Interviewer: The target is pseudoazurin from Gammaproteobacteria: MSSISLRGALLALVMASTSALAADHEVKMLNQGKDGMMTFEPAFLNVAVGDTVTFLPTDMAHNSRSVLSPADGDSWNGSMGEKVSVTLNKEGVYLYQCDPHLPLGMVGVIQVGQAGNLEDAKKHAQGMSERIAVNKERLSQYLDLIK

The starting design is a 91-residue minibinder: GLSKKQKKRKKELKKKIKKAEKKYVKIVDQFIDGELSRKEFLENLKEIAKERKEILEEMKDLAKELGLEGAENDYKIYKKILKELKEELNQ

Modelled complex:
């Protein structure tokens, strides 16, 4: 094996390790969106480990609060009308809501990598659905997008 | 700028909205805690949404003069909420 082959392999490893850049994702908090009234947009995100999700108070009467995370996963609790950002370092399914608008179905789902806690997330979503009076099918529809 | 009368009217309308929001938060807490059934919650929500729609109707009619430009969009939202609630309660 030539010395050029060994150097080329080392350079490729360094370049490969530096090419994984975290992405930023934005979620609008809306009085009216594509899915109807009181929505996050997008309400389902599939992101990579290390990505950041930012909830934008496009309409001011909303917050974003995580209500289920994978084991040792990140959590967040945004104030009403405030931008909140979270960097998601643990694989799994995250569920979140707008607290005052949970009964109106203002909920969302983030998948980070492998959905290893999907059964726990579905179980938690059943409990949330007891506290949803309008748009009750949204949460299950978003969870059905997980692959 | 707004006149003194217009500033007083704007403050009054925002105070009415805030009062209606407090009623909403109360019934949300009661529903979440299991103290209200879905039907009871929807009936209370319908009355609160009616109150909010009436306040927003006044705000949208004066929105440009009073600096309340979001009021028309909010009015349309509460009209839709009321329609959906009436349909849910009639089932």
């Amino acid at each position: 094996m030539s010395s050029i082959s060994l150097r080329g392999a080392l350079l490729a490893l360094v370049m490969a390790s530096t090419s994984a850049l975290a992405a930023d994702h934005e979620v609008k908090m809306l009085n009216q969106g594509k899915d109807g009234m009181m929505t996050f947009e997008p309400a389902f995100l599939n992101v990579a480990v290390g990505d950041t999700v930012t909830f934008l108070p496009t309409d001011m009467a909303h917050n974003s609060r995580s209500v289920l995370s994978p084991a040792d996963g990140d959590s967040w609790n945004g104030s009403m009308g405030e931008k909140v950002s979270v960097t998601l370092n643990k694989e799994g399914v995250y569920l979140y809501q707008c607290d005052p608008h949970l009964p109106l179905g203002m909920v969302g789902v983030i998948q980070v990598g492998q959905a290893g806690n999907l059964e726990d997330a579905k179980k938690h979503a059943q409990g949330m659905s007891e506290r949803i009076a309008v748009n009750k099918e949204r949460l299950s529809q978003y969870l059905d997008l997980i692959k | 700028g707004l006149s003194k009368k217009q500033k007083k009217r704007k403050k009054e309308l925002k105070k009415k909205i805030k009062k209606a929001e407090k009623k909403y938060v109360k019934i949300v807490d009661q529903f979440i805690d299991g103290e209200l059934s879905r039907k009871e919650f929807l009936e209370n929500l319908k009355e609160i949404a009616k109150e909010r729609k009436e306040i927003l109707e006044e705000m949208k009619d004066l929105a440009k003069e009073l600096g309340l430009e979001g009021a028309e969009n909010d009015y349309k939202i509460y009209k839709k909420i009321l329609k959906e609630l009436k349909e849910e309660l009639n089932q």

Where do they meet?

Designer: Three binder helices face a site made largely of loops. Binder Y24, V28, F31, I32, R38 and F41 gather around target P100, H101, P103 and R131 through A133, while helix 3 reaches target N31 and M37. All structures and outcomes here are model predictions, not experimental findings.

Interviewer: Each trial alters the best design so far, the template. What does F41->W + K80->H do?

Designer: Binder F41, in helix 2, rests against target P103 and A133, and K80, in helix 3, against target M37. Predicted binding is reduced. The variant cannot be placed reliably, and neither mutation can be blamed alone.

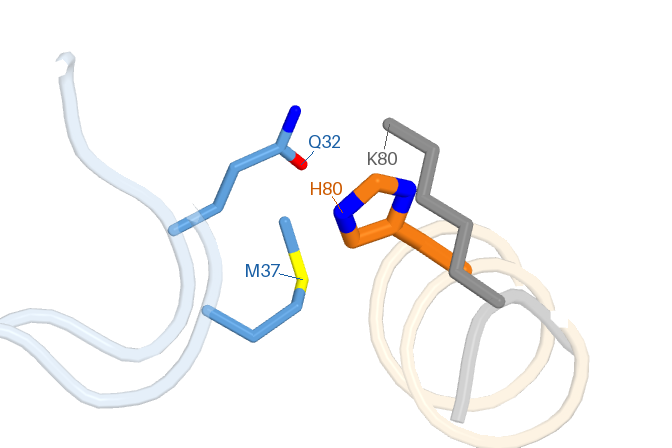
K80->H is overlaid on the template's pose, with the old side chain gray, the new one orange, and target Q32 and M37 blue. Throughout, dashed lines are the polar contacts of just the one model drawn; the description keeps to bonds found in a majority of the models.

Interviewer: And N73->P?

Designer: N73, in helix 3, has no consistent target contact. Proline is predicted to be harmful, and no dependable pose emerges. Lacking a backbone amide hydrogen, it probably disturbs the helix.

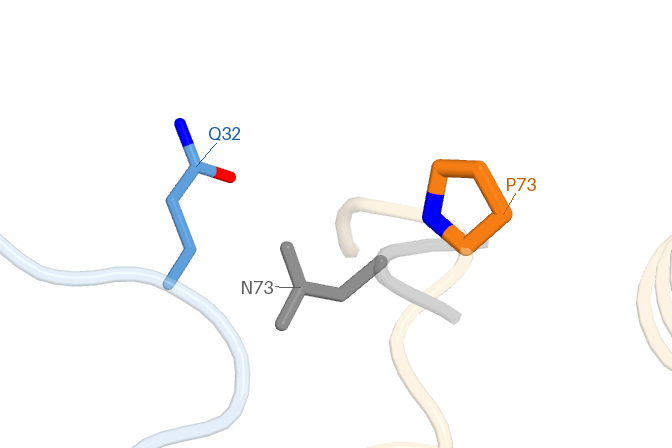
N73->P is overlaid on the template's pose near target Q32.

Interviewer: What about R38->K?

Designer: From helix 2, R38 touches target A133 and hydrogen-bonds to its backbone. The swap is computed to be unfavorable. The pose is uncertain, but charge alone seems insufficient: lysine lacks arginine's reach and broad hydrogen-bonding tip.

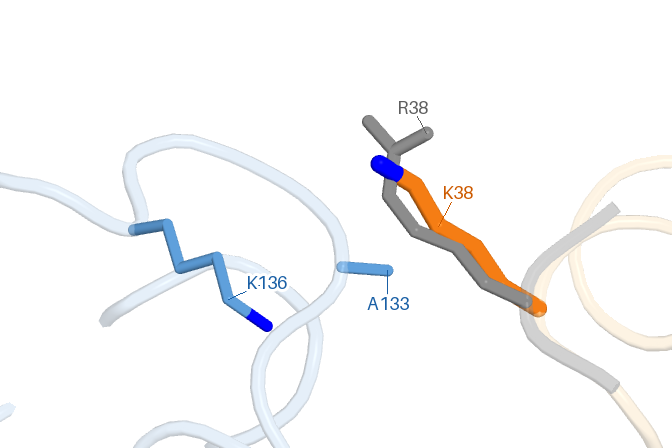
R38->K is shown with target A133 and K136.

Interviewer: How does Y24->I fare?

Designer: Y24, in helix 1, lies against target P100 and H101 and hydrogen-bonds to the P100 backbone. Predicted binding is greatly reduced, with no reliable placement. Isoleucine has neither the ring nor the hydroxyl, so it probably removes an anchor.

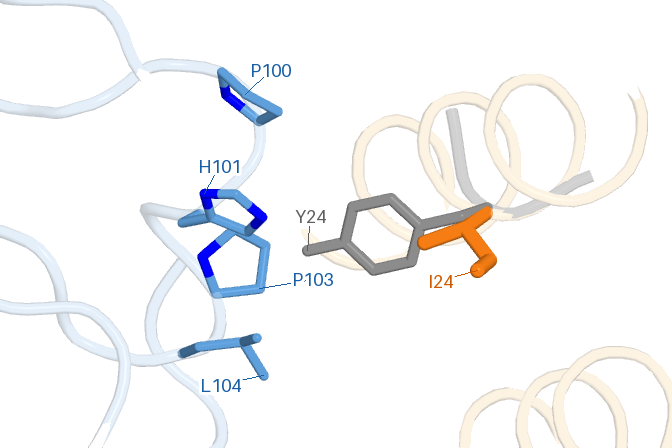
Y24->I is overlaid on the template's pose beside target P100, H101, P103 and L104.

Interviewer: And I77->A?

Designer: I77, in helix 3, leans on target N31. Alanine is predicted to boost binding greatly, and this variant becomes the template. A77 only grazes target N31 and Q32, and the binder shifts. Its Y24 and F41 now reach target L104, while its D74 approaches the similarly charged target D59. Binder F31 loses its packing with target R131, I32 its backbone hydrogen bond to that residue, and R38 its packing with target A133. Removing bulk probably lets the helices settle better overall.

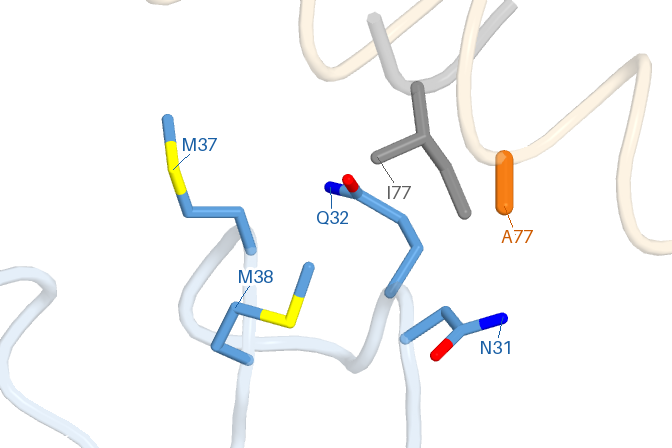
I77->A is shown with target N31, Q32, M37 and M38.

Interviewer: What happens with N73->R?

Designer: N73 still has no lasting partner on the target. Predicted binding is improved, and arginine joins the template. It forms a salt bridge with target D59, a possible contribution, although one comparison cannot establish the cause.

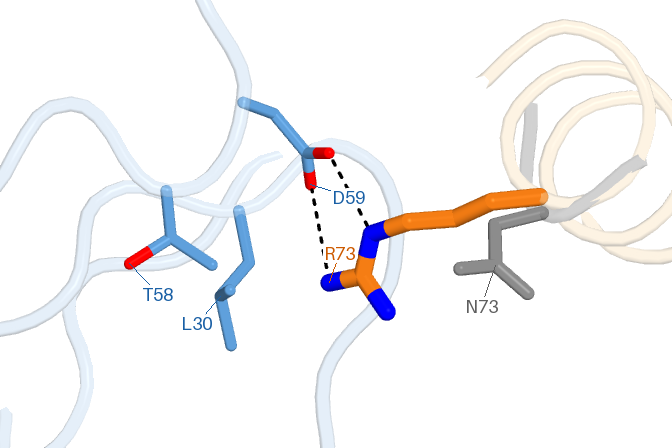
N73->R is shown with target L30, T58 and D59.

Interviewer: And Y78->M?

Designer: Y78, in helix 3, just brushes target N31 and M38. By the model, the variant is much less likely to bind. Methionine keeps no regular target contact. So little contact is lost that the ring may matter more for supporting the binder's own helices.

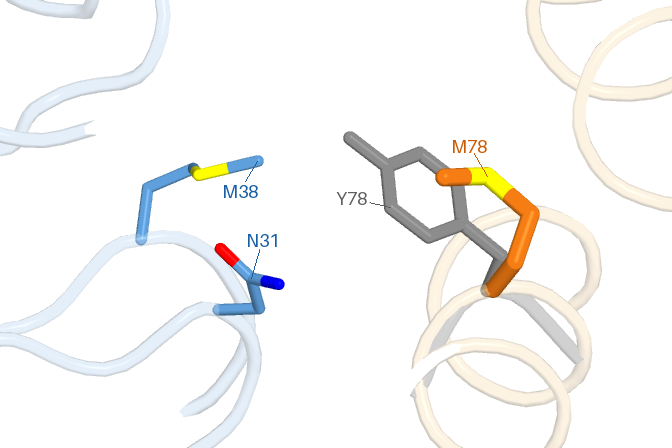
Y78->M is shown with target N31 and M38.

Interviewer: What does L89->A do?

Designer: L89 sits near the end of helix 3, without sustained target contact. The mutation is predicted to be very harmful. Alanine has none either, so the contacts don't explain this; weakened packing within the binder is one possibility.

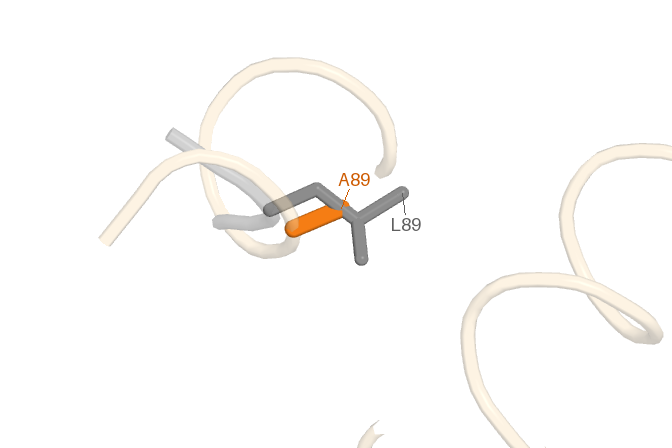
L89->A is shown with no target residue close enough to draw.

Interviewer: How about I32->F + L45->Y?

Designer: Binder I32, in helix 1, touches target R131, while L45, in helix 2, skims target L104. The pair is computed to be favorable, and both enter the template. F32 covers target L102, P103 and R131, and Y45 settles against target L104. Binder F31 also gains packing with target P103 and R131, and binder R38 with target A133. The larger rings probably fill out this mostly hydrophobic patch, but their contributions cannot be separated.

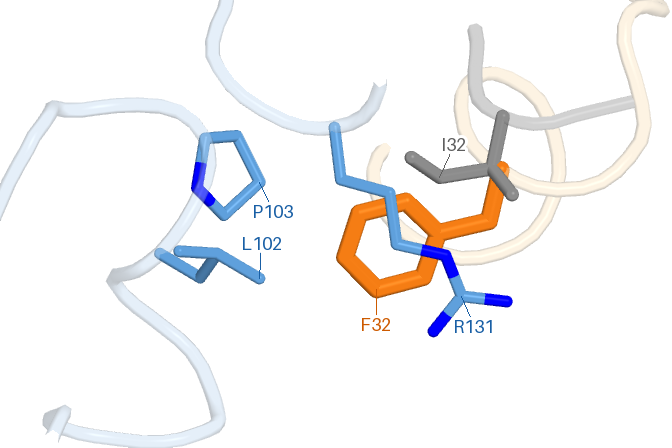
I32->F is shown with target L102, P103 and R131.

Interviewer: And A77->K?

Designer: A77 lightly touches target N31 and Q32. Lysine is predicted to diminish binding sharply. It finds no stable partner, and binder L42 loses contact with target A133. A long, charged side chain probably fits poorly where helix 3 approaches the target.

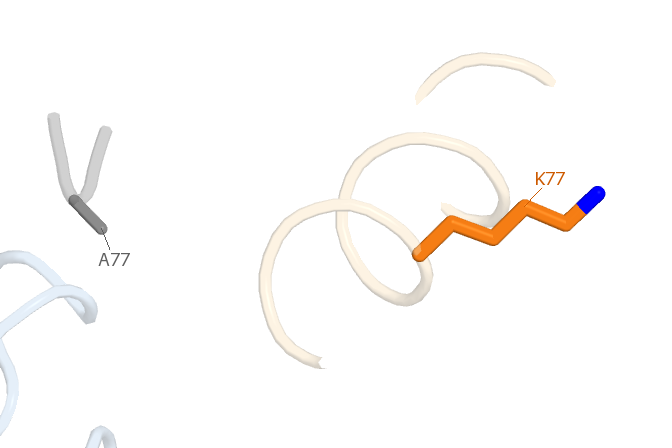
A77->K is shown with the template overlaid on the new pose and no target residue close enough to draw.

Interviewer: What about V28->D?

Designer: V28, in helix 1, sits against target P103. Predicted binding is greatly reduced. Aspartate makes no persistent contact, and binder Y24 loses its hydrogen bond to target P100 and its packing with H101 and L104. Burying a charge against proline is costly, which probably unseats this part of the interface.

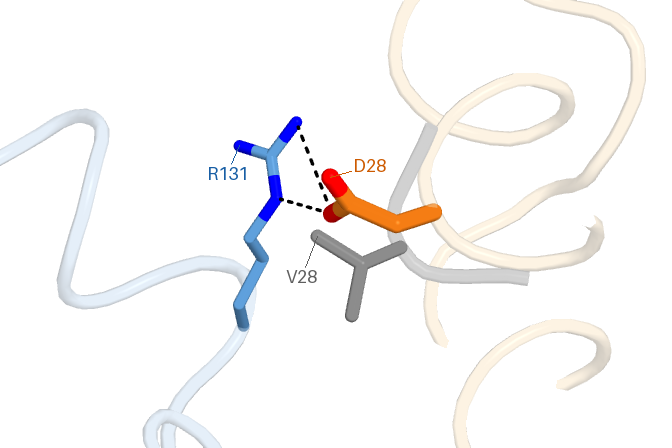
V28->D is shown near target R131, with the template overlaid on the new pose.

Interviewer: And R73->E?

Designer: R73 holds the salt bridge to target D59. Predicted binding is essentially unchanged, so the template keeps arginine. Glutamate has no consistent target contact, which suggests the bridge is dispensable. Both residues favor helices more than asparagine does, and proline disrupts them, so helix stability may better explain this position.

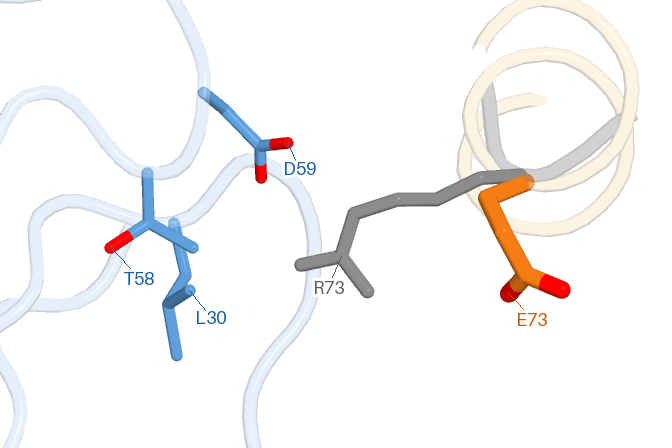
R73->E is shown with target L30, T58 and D59.

Interviewer: How does F32->Y compare?

Designer: Binder F32 contacts target L102, P103 and R131. Tyrosine is predicted to be harmless but no clear gain, so phenylalanine stays. Y32 retains target P103 and R131, though not L102, suggesting that either ring supplies the packing that matters.

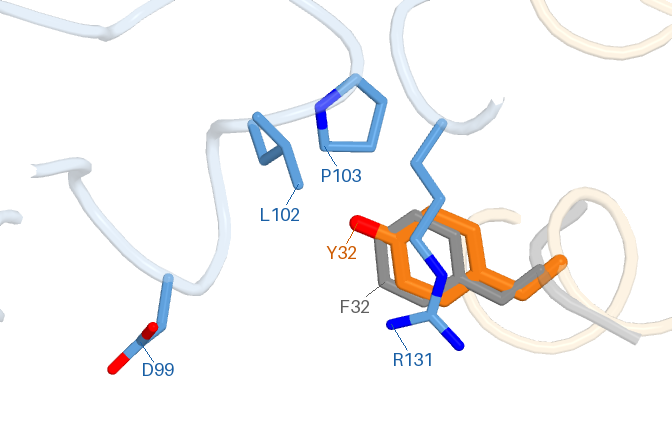
F32->Y is shown with target D99, L102, P103 and R131.

Interviewer: And I81->V?

Designer: I81, in helix 3, rests on target M37. By the model, the variant is about as likely to bind, and the template stands. Valine still reaches M37, and binder Y78 gains contact with target M38. The smaller hydrophobic side chain apparently suffices.

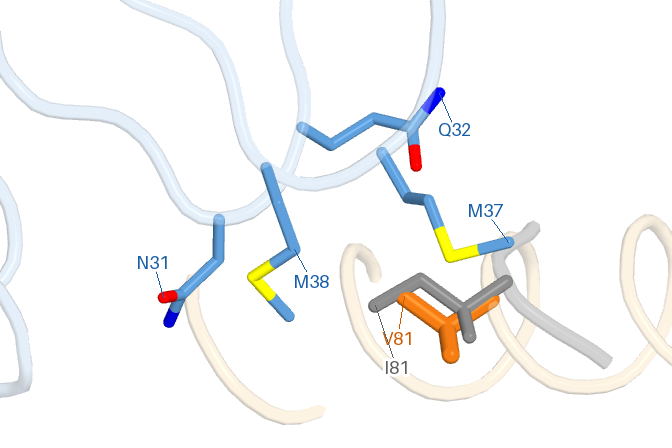
I81->V is shown with target N31, Q32, M37 and M38.

Interviewer: What does A77->L do?

Designer: A77 makes only glancing contact with target N31 and Q32. Leucine is computed to be unfavorable. It presses against N31, but binder Y24 and F41 lose target L104, and binder L42 loses target V134. As with isoleucine and lysine, bulk here seems to compromise the fit elsewhere.

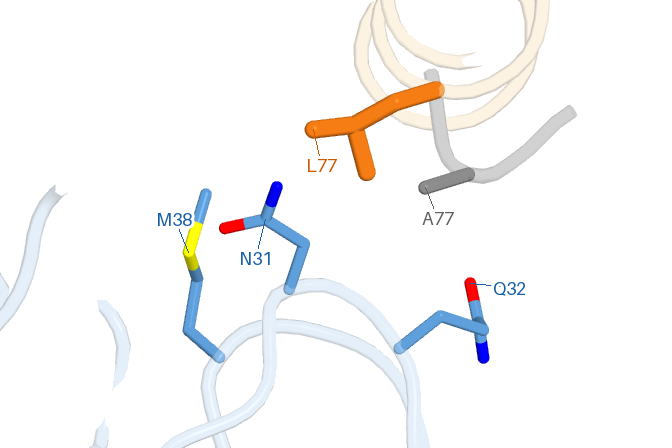
A77->L is shown with target N31, Q32 and M38.

Interviewer: And Y24->H?

Designer: Y24 hydrogen-bonds to the target P100 backbone and lies against P100, H101 and L104. Histidine is predicted to diminish binding. It keeps both interactions with P100 but loses the other two residues. Binder F41 also loses target L104 and binder E84 loses target G36, although A77 gains packing with target N31. Histidine may preserve more of tyrosine's role than isoleucine does, but the larger ring seems to matter too.

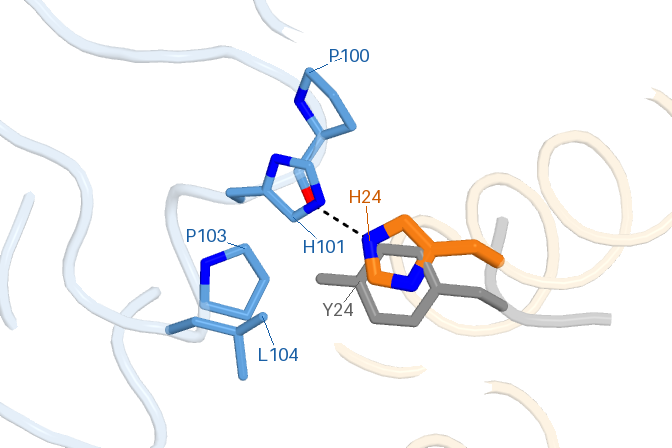
Y24->H is shown with target P100, H101, P103 and L104.

Interviewer: What about Y45->W?

Designer: Y45 lies against target L104. Predicted binding is about unchanged, and tyrosine remains. Tryptophan keeps that contact and adds target M38, so covering L104 may be enough here.

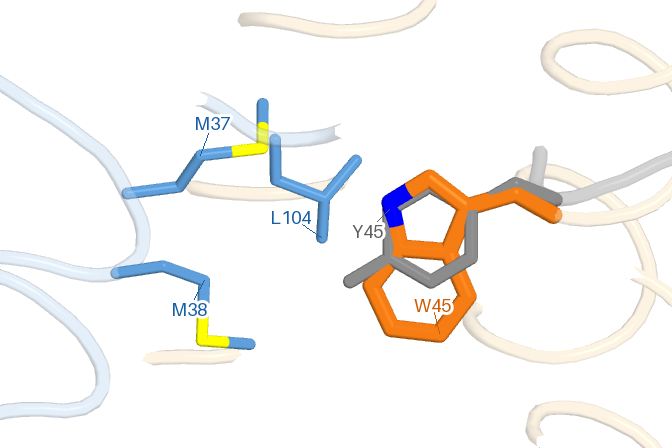
Y45->W is shown with target M37, M38 and L104.

Interviewer: Which design ranks best overall?

Designer: The one carrying I32->F + L45->Y + N73->R + I77->A, with a confidently modelled interface and greatly improved predicted binding over the start: GLSKKQKKRKKELKKKIKKAEKKYVKIVDQFFDGELSRKEFLENYKEIAKERKEILEEMKDLAKELGLEGAERDYKAYKKILKELKEELNQ

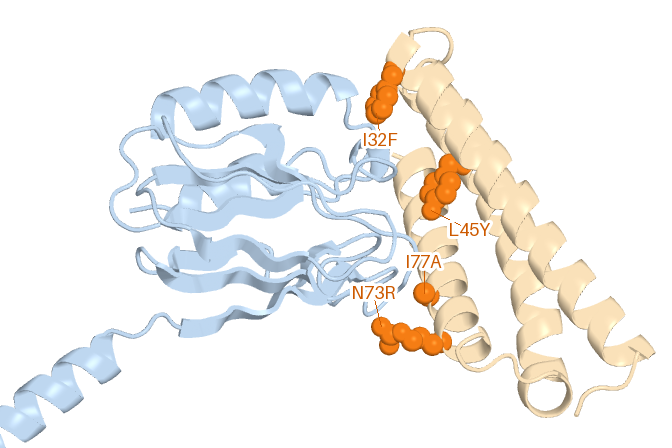
The final complex shows the target in pale blue, the binder in pale orange, and side chains differing from the start as orange spheres.

Interviewer: What does this target want from a binder?

Designer: The predictions favor hydrophobic and aromatic cover over target P100 through L104 and R131 through V134. On the binder, that means tyrosine at 24 for packing and a backbone hydrogen bond, nonpolar V28, and the rings of F31 and F41. Position 32 accepts phenylalanine or tyrosine, and 45 tyrosine or tryptophan. Arginine is preferred at 38, reaching the target A133 backbone.

Along helix 3, they favor a small residue at 77, isoleucine or valine at 81 against target M37, and a helix-friendly residue of either charge at 73. Binder Y78 and L89 are worth keeping despite little or no target contact. They disfavor bulk at 77, aspartate at 28, proline at 73 and smaller replacements for Y24.